Changing an antibody Fv against a DUF4440 protein

The surface covered by this antibody lay mostly on the strands and loops of a DUF4440 domain-containing protein from Exiguobacterium. It combined a group of aromatic side chains, a threonine-bearing loop and scattered charges. All structures and binding effects described here were inferred by computation, not observed.

Target sequence: MTLENTMHQLQESMLKGDLTQVSHLLSPEFTFIDALGRSFDAETYLDHYVDPENIRWLSRTDDFSYIDHFEDTAIQYSLTEDRFEYGTTQYVGRFRVVSVYRATTEGWKWHFGQLTSLDPS

Starting Fv: VH: QVQLVQSGGEVKKPGASVKVSCKASGYSLTNGPVSWVRQAPGQGLEWMGWIWAMFGQTKYAQKVQGRVSMTIDTHTSTANMELRSLRSDDTAVYYCAKEGVRRRRDGGYYSEEVWGQGTTVTVSS VL: DVVMTQSPLSLPVTLGQPASISCRSSQSLVNSGGNTYLSWFQQRPGQSPRRLIYKVSNRDSGVPDRFSGSGSGTDFTLKISRVEAEDVGVYYCMQNLNETWTFGGGTKVEIK

Backbone model:
């Protein structure tokens, strides 16, 4: 699976809330750092950020994105506008996202993500 | 029990600032936004904005944009709303409100809405 | 932005009879995914607001089934099938489609 295919499947799976497919696209050592600086592993990331019973992603658009590609590692820098539902209400958030992908024998996997707010509180 | 307990009422002069606090118990203020709504005497509800600590995001109503700041102190589980350059038409009861998604014992989630008791702010010369 | 218009402004009702409150938005409240973001709130005298209905017709936990919501697009209705004494208060519709919230002007329900 190419890096581009991994990135596309990851976004599609997150918008569908497909926990199994998102989990498959994460590396075993996956780490996510949220806007509060909290650290999540694959299981806790899925619970807090992917499970549609907790949060439902409705759309994500990239205003800007580029990739530094190395032999078995890629670093994606993007600016996003995300629309999501929490509880009964729709919200919009704007973020800087940094993602690290690693090539494995099973294809490219999402290895690290960090989310920074563009609208500081 | 999930509760939002607000700071006490205040009397202010025009041009001053006010800070209303909203302390949560039994509830995380980081997961899900905290919203602020005010109600002038004899009037309806007016949304002021929300803050979502988990995403570091805020949105303010256009009428108060530039005069309002909303923050969350995760150490004390307290949301704060500051309104600056007060005018007499800022006299109102100020409410905080939160909707949270909580985990059930069976592994699912449910949504729960909670409002603070309100804080009366009076602006008079 | 979105204007929310409620009618009537005042609704005197006889105990045990039905009541109906209308809310109209200046824009459709349906998002691209087909969900409609219209809620109803109740504020009893001297109390904080309480949500009754979300997404047009879904009752919140603990809300009696005599309350029902209906409507689509821009026109919405809250019905109380049999008004009880504790239903006295002001009722507000609210939209939250476009990251901001807008409340209607309110409908005061009283027992006559």
């Amino acid at each position: 699976m190419t890096l581009e295919n991994t990135m596309h499947q990851l976004q599609e799976s997150m918008l569908k809330g497909d926990l199994t497919q998102v989990s498959h696209l994460l590396s075993p050592e996956f780490t996510f750092i949220d806007a509060l600086g909290r650290s999540f592993d694959a299981e806790t990331y899925l619970d807090h950020y992917v499970d549609p019973e907790n949060i439902r992603w409705l759309s994500r658009t990239d205003d800007f994105s580029y990739i530094d590609h190395f032999e078995d590692t890629a670093i994606q820098y993007s600016l996003t506008e995300d629309r999501f539902e929490y509880g009964t209400t729709q919200y919009v958030g704007r973020f800087r996202v940094v993602s690290v992908y690693r090539a494995t024998t099973e294809g490219w996997k999402w290895h690290f993500g960090q989310l920074t707010s563009l609208d500081p509180s | 029990q999930v509760q939002l307990v607000q700071s006490g009422g205040e009397v202010k002069k025009p041009g001053a600032s006010v800070k209303v606090s909203c302390k949560a118990s039994g509830y995380s203020l980081t997961n899900g936004p905290v919203s602020w709504v005010r109600q002038a005497p004899g009037q309806g509800l007016e949304w002021m904005g929300w803050i979502w600590a988990m995403f570091g995001q805020t949105k303010y109503a256009q009428k108060v944009q530039g005069r309002v700041s909303m923050t969350i102190d995760t150490h004390t589980s307290t949301a704060n709303m500051e309104l600056r350059s007060l005018r007499s038409d800022d006299t109102a009861v100020y409410y905080c409100a939160k909707e949270g998604v909580r985990r059930r014992r069976d592994g699912g989630y449910y949504s729960e809405e909670v409002w603070g008791q309100g804080t009366t702010v009076t602006v008079s010369s | 932005d979105v204007v929310m218009t409620q009618s009537p402004l005042s609704l005197p009702v006889t105990l045990g009879q039905p009541a109906s409150i209308s809310c109209r938005s200046s824009q459709s409240l349906v998002n691209s995914g087909g969900n409609t973001y219209l809620s109803w709130f109740q504020q009893r005298p001297g109390q904080s607001p309480r949500r009754l209905i979300y997404k047009v017709s879904n009752r919140d936990s603990g809300v009696p089934d005599r309350f029902s919501g209906s409507g689509s697009g821009t026109d919405f209705t809250l019905k109380i099938s049999r008004v009880e004494a504790e239903d006295v208060g002001v009722y507000y519709c609210m939209q939250n489609l476009n990251e901001t919230w807008t409340f209607g002007g309110g409908t005061k329900v009283e027992i006559k």

Residues were numbered sequentially along each chain, not by an antibody convention. Binder residues are marked heavy or light. Each mutant was made from the incumbent, the best design up to that point, and compared with it.

1. Light N96→A outperformed the starting design in silico by a wide margin and became the incumbent. In CDR-L3, the asparagine had rested against target T89 and hydrogen-bonded to it. Alanine kept only the packing, while heavy M54 gained a backbone hydrogen bond to target Y49. The smaller side chain may have let the Fv settle more comfortably.

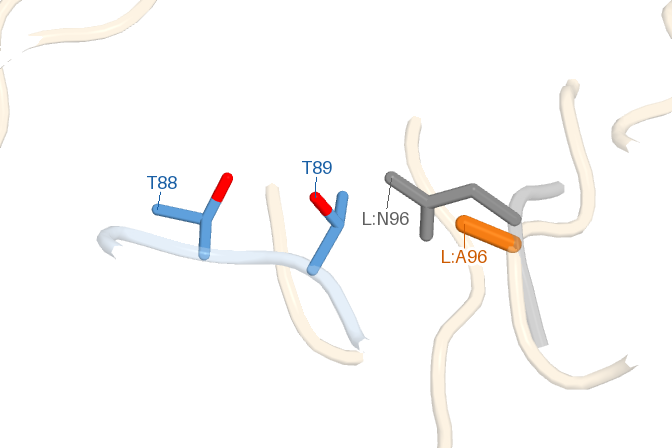
Light N96→A near target T88 and T89, with the old side chain gray, the new one orange and target residues blue. Only one of the repeated predictions is pictured each time, with dashes for its possible hydrogen bonds; the discussion ignores those that don't recur across predictions.

2. Heavy P33→A underperformed in silico and was dropped. The CDR-H1 proline had lain against target Y86 and Y91, whereas alanine reached only Y91. Proline offers aromatic rings a compact nonpolar surface and also restrains the backbone, so either property may have been missed.

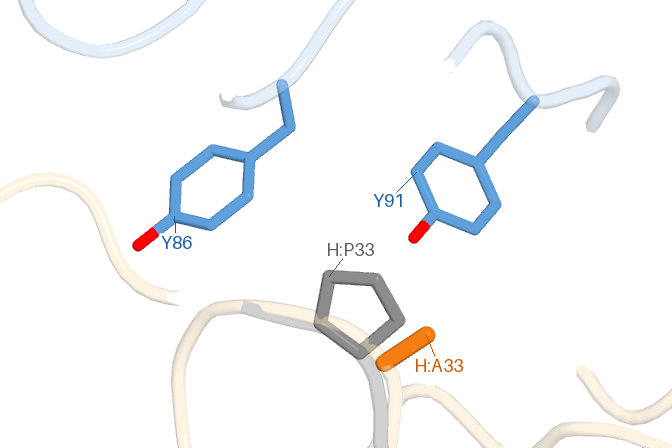
Heavy P33→A beside target Y86 and Y91.

3. With light Y37→S, the mutant underperformed badly in silico. This CDR-L1 tyrosine had hydrogen-bonded to target E85 and spread across E85, T88, T89 and Q90. Serine managed just a hydrogen bond to the T88 backbone, suggesting that a hydroxyl could not replace the ring's reach and breadth.

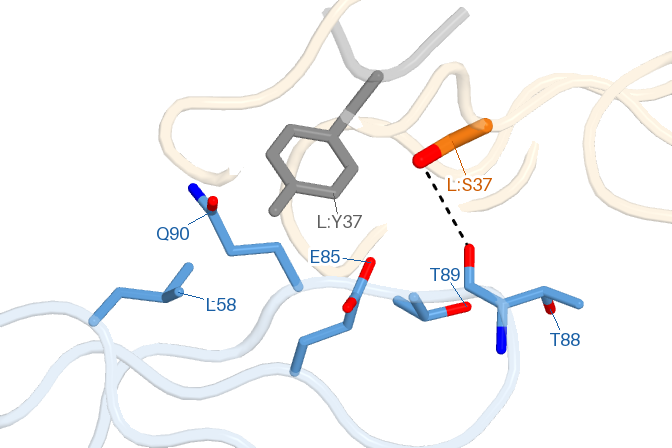
Light Y37→S with target L58, E85, T88, T89 and Q90.

4. Heavy E99→S greatly underperformed the incumbent in silico. From CDR-H3, glutamate had nestled against target G87 and T88, hydrogen-bonding to both the backbone and side chain of T88. The mutant could not be placed reliably on the target, perhaps because serine was too short to hold that loop.

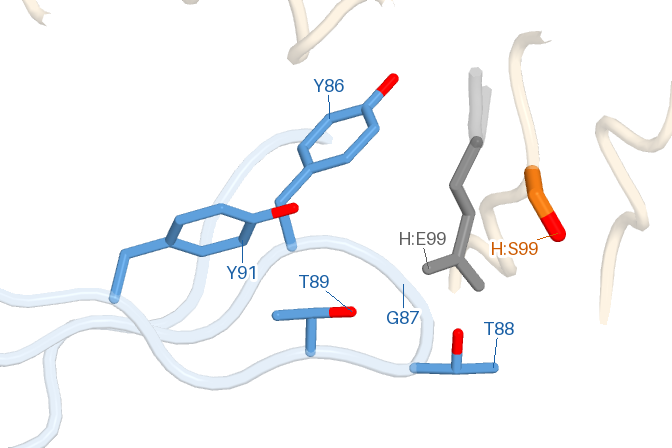
Heavy E99→S with target Y86, G87, T88, T89 and Y91.

5. The heavy P33→D mutant underperformed sharply in silico. Aspartate touched target Y91 and added hydrogen bonds to it, but gave up proline's contact with Y86, and heavy G56 and Q57 lost hydrogen bonds nearby. The new bonds probably did not repay the cost of putting a charge among aromatic rings.

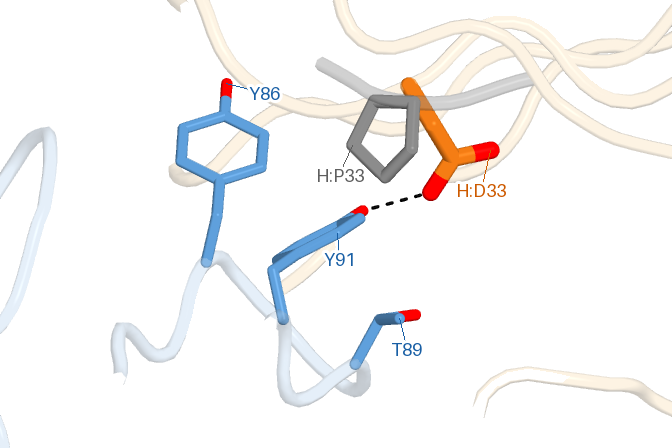
Heavy P33→D near target Y86, T89 and Y91.

6. Heavy P33→G underperformed in silico by a large margin. Glycine removed the ring that had met target Y86 and Y91, and the binding arrangement became uncertain. Since alanine had cost less, some nonpolar bulk or backbone restraint seemed to matter here.

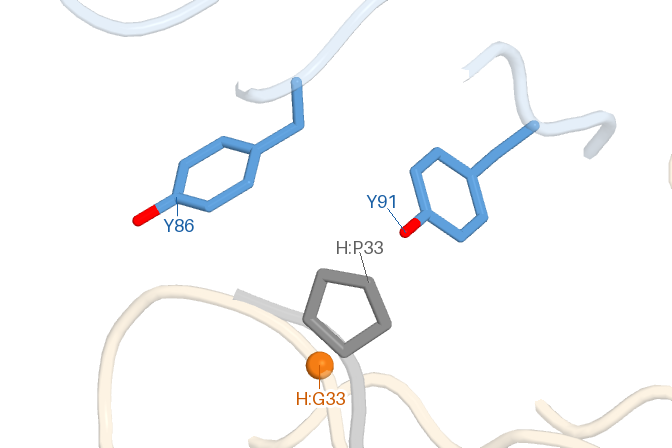
Heavy P33→G laid onto the earlier design's pose, with target Y86 and Y91.

7. Light E99→P underperformed in silico. The CDR-L3 glutamate had formed a salt bridge with target R94 and leaned on V92, though it also sat near the like-charged E81. Proline only grazed Q90 and V92. Losing the salt bridge, or constraining the loop, apparently outweighed any relief from repulsion.

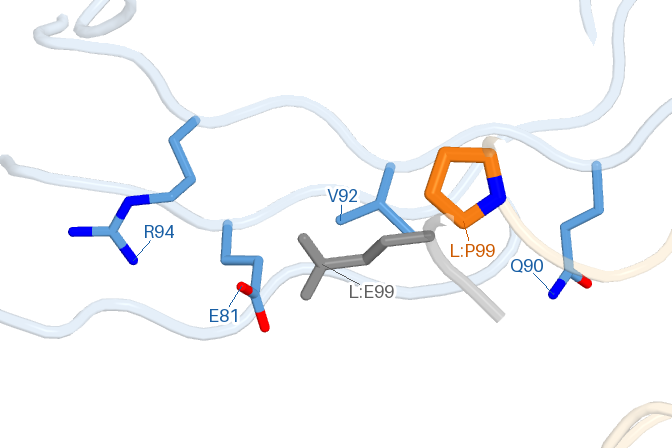
Light E99→P with target E81, Q90, V92 and R94.

8. For heavy F55→E, the result was severe underperformance in silico. The CDR-H2 phenylalanine had occupied a hydrophobic pocket lined by target Y49, I55, W57, F84 and F95. No dependable complex emerged with glutamate, consistent with the cost of stripping water from a carboxylate in such surroundings.

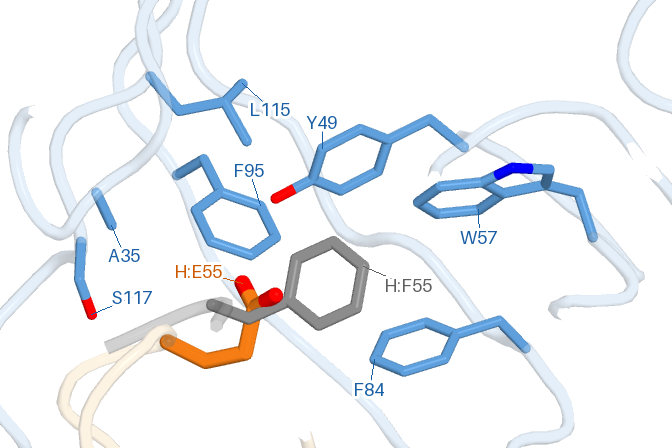
Heavy F55→E among target A35, Y49, W57, F84, F95, L115 and S117.

9. Light A96→S outperformed the incumbent in silico and replaced it. Where alanine had simply touched target T89, serine formed a hydrogen bond, and light W101 also came against T89. Serine plausibly combined the polarity of the original asparagine with a size close to alanine's.

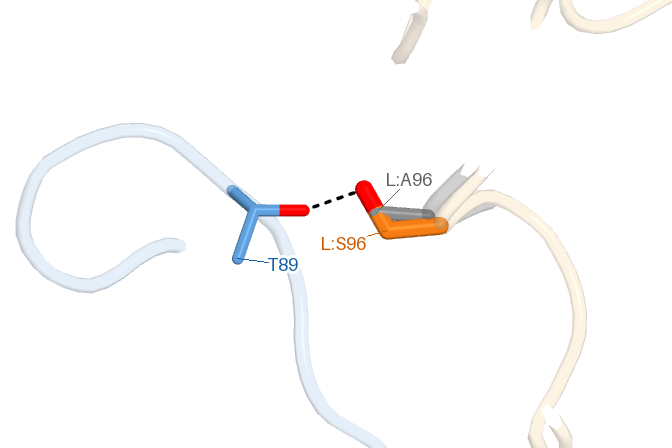
Light A96→S beside target T89.

10. Light S96→Y underperformed in silico, so serine stayed. Tyrosine lay against target T89 without the hydrogen bond, and heavy E99 lost its packing against target G87 and T88. The large ring may have disturbed the way both chains held this loop.

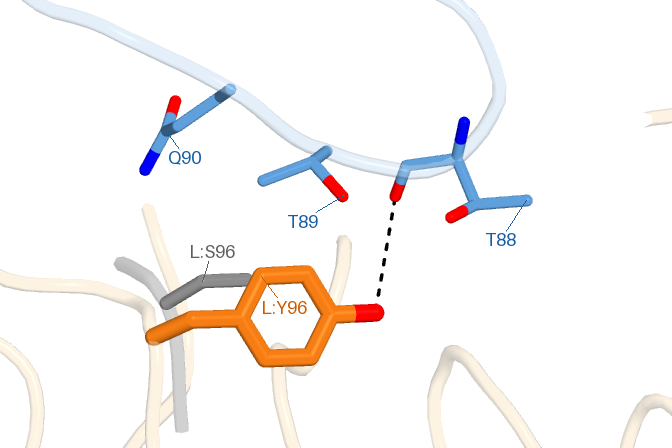
Light S96→Y with target T88, T89 and Q90.

11. The heavy W52→F mutant outperformed the incumbent in silico and was carried forward with light S96. In CDR-H2, phenylalanine met the same target residues as tryptophan had: F84, Y86 and Y91. The contacts did not explain the gain, although a smaller ring might have fitted more easily.

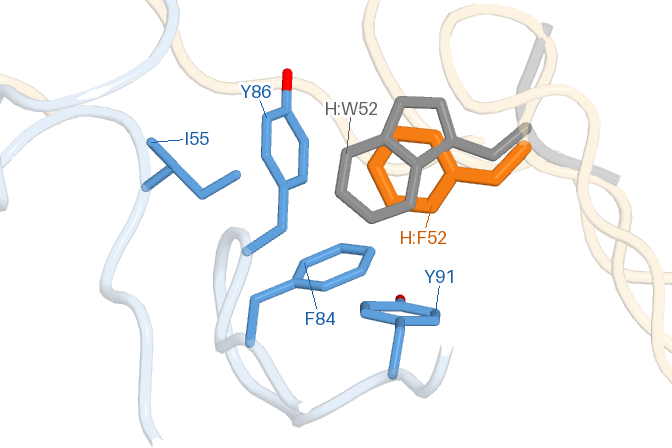
Heavy W52→F among target I55, F84, Y86 and Y91.

12. Heavy S111→A performed about level with the incumbent in silico and was not kept. The CDR-H3 serine had skimmed target G87 and T88, while alanine settled against G87. Heavy R103 and Y109 lost their bonds to target D47 with no evident net cost, a reminder that not every modelled bond is decisive.

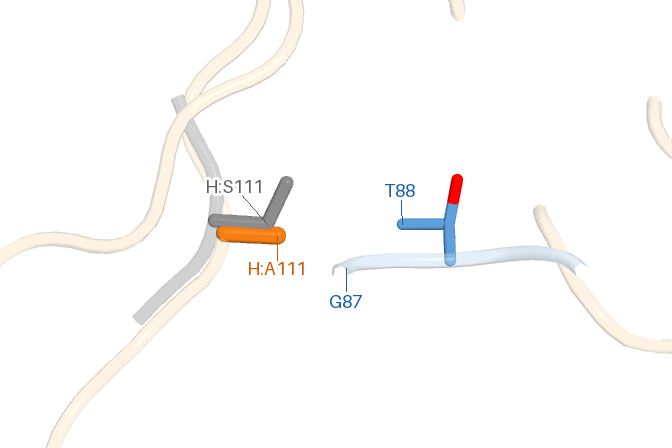
Heavy S111→A beside target G87 and T88.

13. Heavy G32→S underperformed in silico. Serine made fuller contact with target Y86 than the CDR-H1 glycine had, but across the interface light S96 traded its hydrogen bond to target T89 for bonds to the neighbouring backbone. Even a small side chain may have shifted the fit.

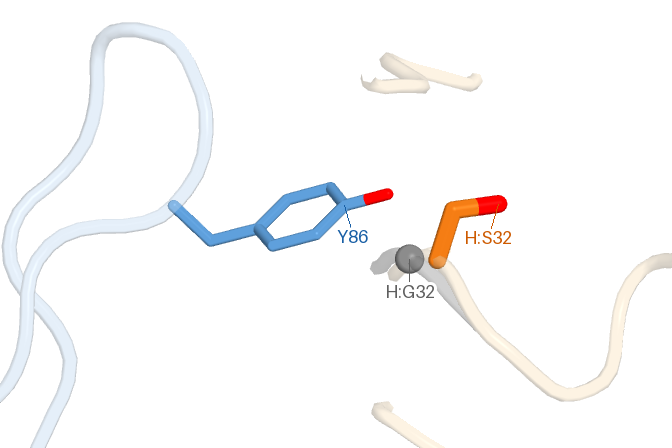
Heavy G32→S next to target Y86.

14. Heavy T58→S left performance in silico essentially unchanged, and threonine was retained. This CDR-H2 residue had brushed target S121, and serine brushed P120 instead. Such light contact with the end of the target chain probably left little for a methyl group to contribute.

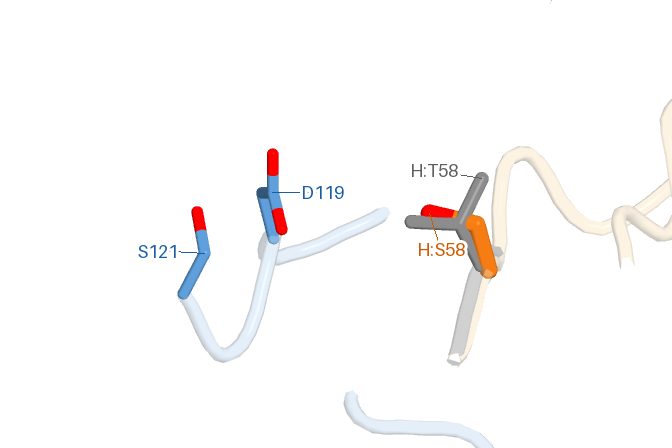
Heavy T58→S near target D119 and S121.

15. With light S96→I, the design underperformed in silico. Isoleucine kept contact with target T89 but could not hydrogen-bond through its side chain, and light L97 lost its backbone hydrogen bond to target Q90. As with tyrosine, extra bulk appeared a poor exchange for serine's small polar group.

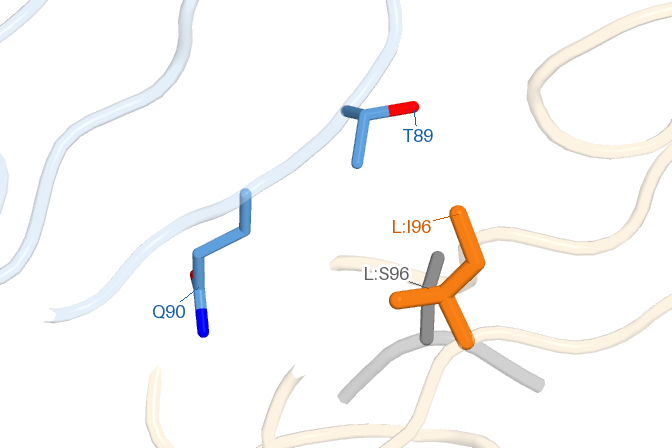
Light S96→I beside target T89 and Q90.

16. Heavy F55→R underperformed markedly in silico. Arginine still touched target Y49 and F84 but lost phenylalanine's contacts with I55, W57 and F95. Both charges had now fared poorly here, suggesting that the pocket needed nonpolar filling.

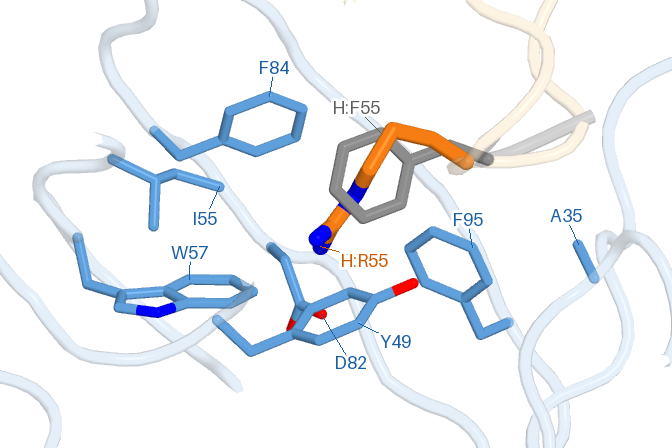
Heavy F55→R among target A35, Y49, I55, W57, D82, F84 and F95.

17. The heavy G32→L change underperformed in silico. Leucine pressed against target Y86, which glycine had scarcely reached, but heavy N31 lost its backbone hydrogen bond to Y86 and light S96 its bond to target T89. Together with the serine mutant, this hinted that the loop needed glycine's small size or backbone freedom.

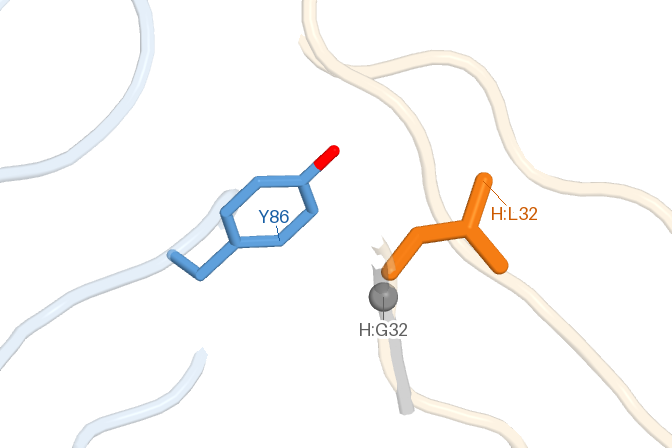
Heavy G32→L next to target Y86.

The best design was the mutant from step 11, carrying light N96→S/heavy W52→F. It far outperformed the starting Fv in silico, and its interface was predicted with confidence.

Final Fv: VH: QVQLVQSGGEVKKPGASVKVSCKASGYSLTNGPVSWVRQAPGQGLEWMGWIFAMFGQTKYAQKVQGRVSMTIDTHTSTANMELRSLRSDDTAVYYCAKEGVRRRRDGGYYSEEVWGQGTTVTVSS VL: DVVMTQSPLSLPVTLGQPASISCRSSQSLVNSGGNTYLSWFQQRPGQSPRRLIYKVSNRDSGVPDRFSGSGSGTDFTLKISRVEAEDVGVYYCMQSLNETWTFGGGTKVEIK

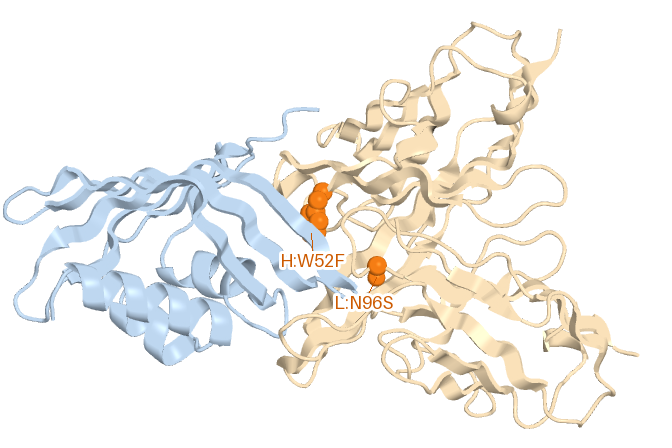
The whole final complex, with the target pale blue, the binder pale orange and the side chains that differ from the start as orange spheres.

On the aromatic part of this target, the predictions favored rings. Heavy 55 was best as phenylalanine, filling the pocket of target Y49, I55, W57, F84 and F95. Against target Y86 and Y91, phenylalanine was preferred to tryptophan at heavy 52, and proline to every replacement tried at heavy 33, with glycine beside it at heavy 32.

Along the target's E85 to Q90 stretch, they favored polar groups of the right reach: tyrosine at light 37 for E85, glutamate at heavy 99 for T88, and a small residue, preferably serine, at light 96 for T89. Glutamate at light 99 complemented target R94, and in the final model R83 as well.

The changes to avoid, by these predictions, were charges at heavy 55 or 33, bulk at light 96, side chains at heavy 32, and shortening light Y37 or heavy E99. Conservative changes at heavy 58 and 111 made little computed difference.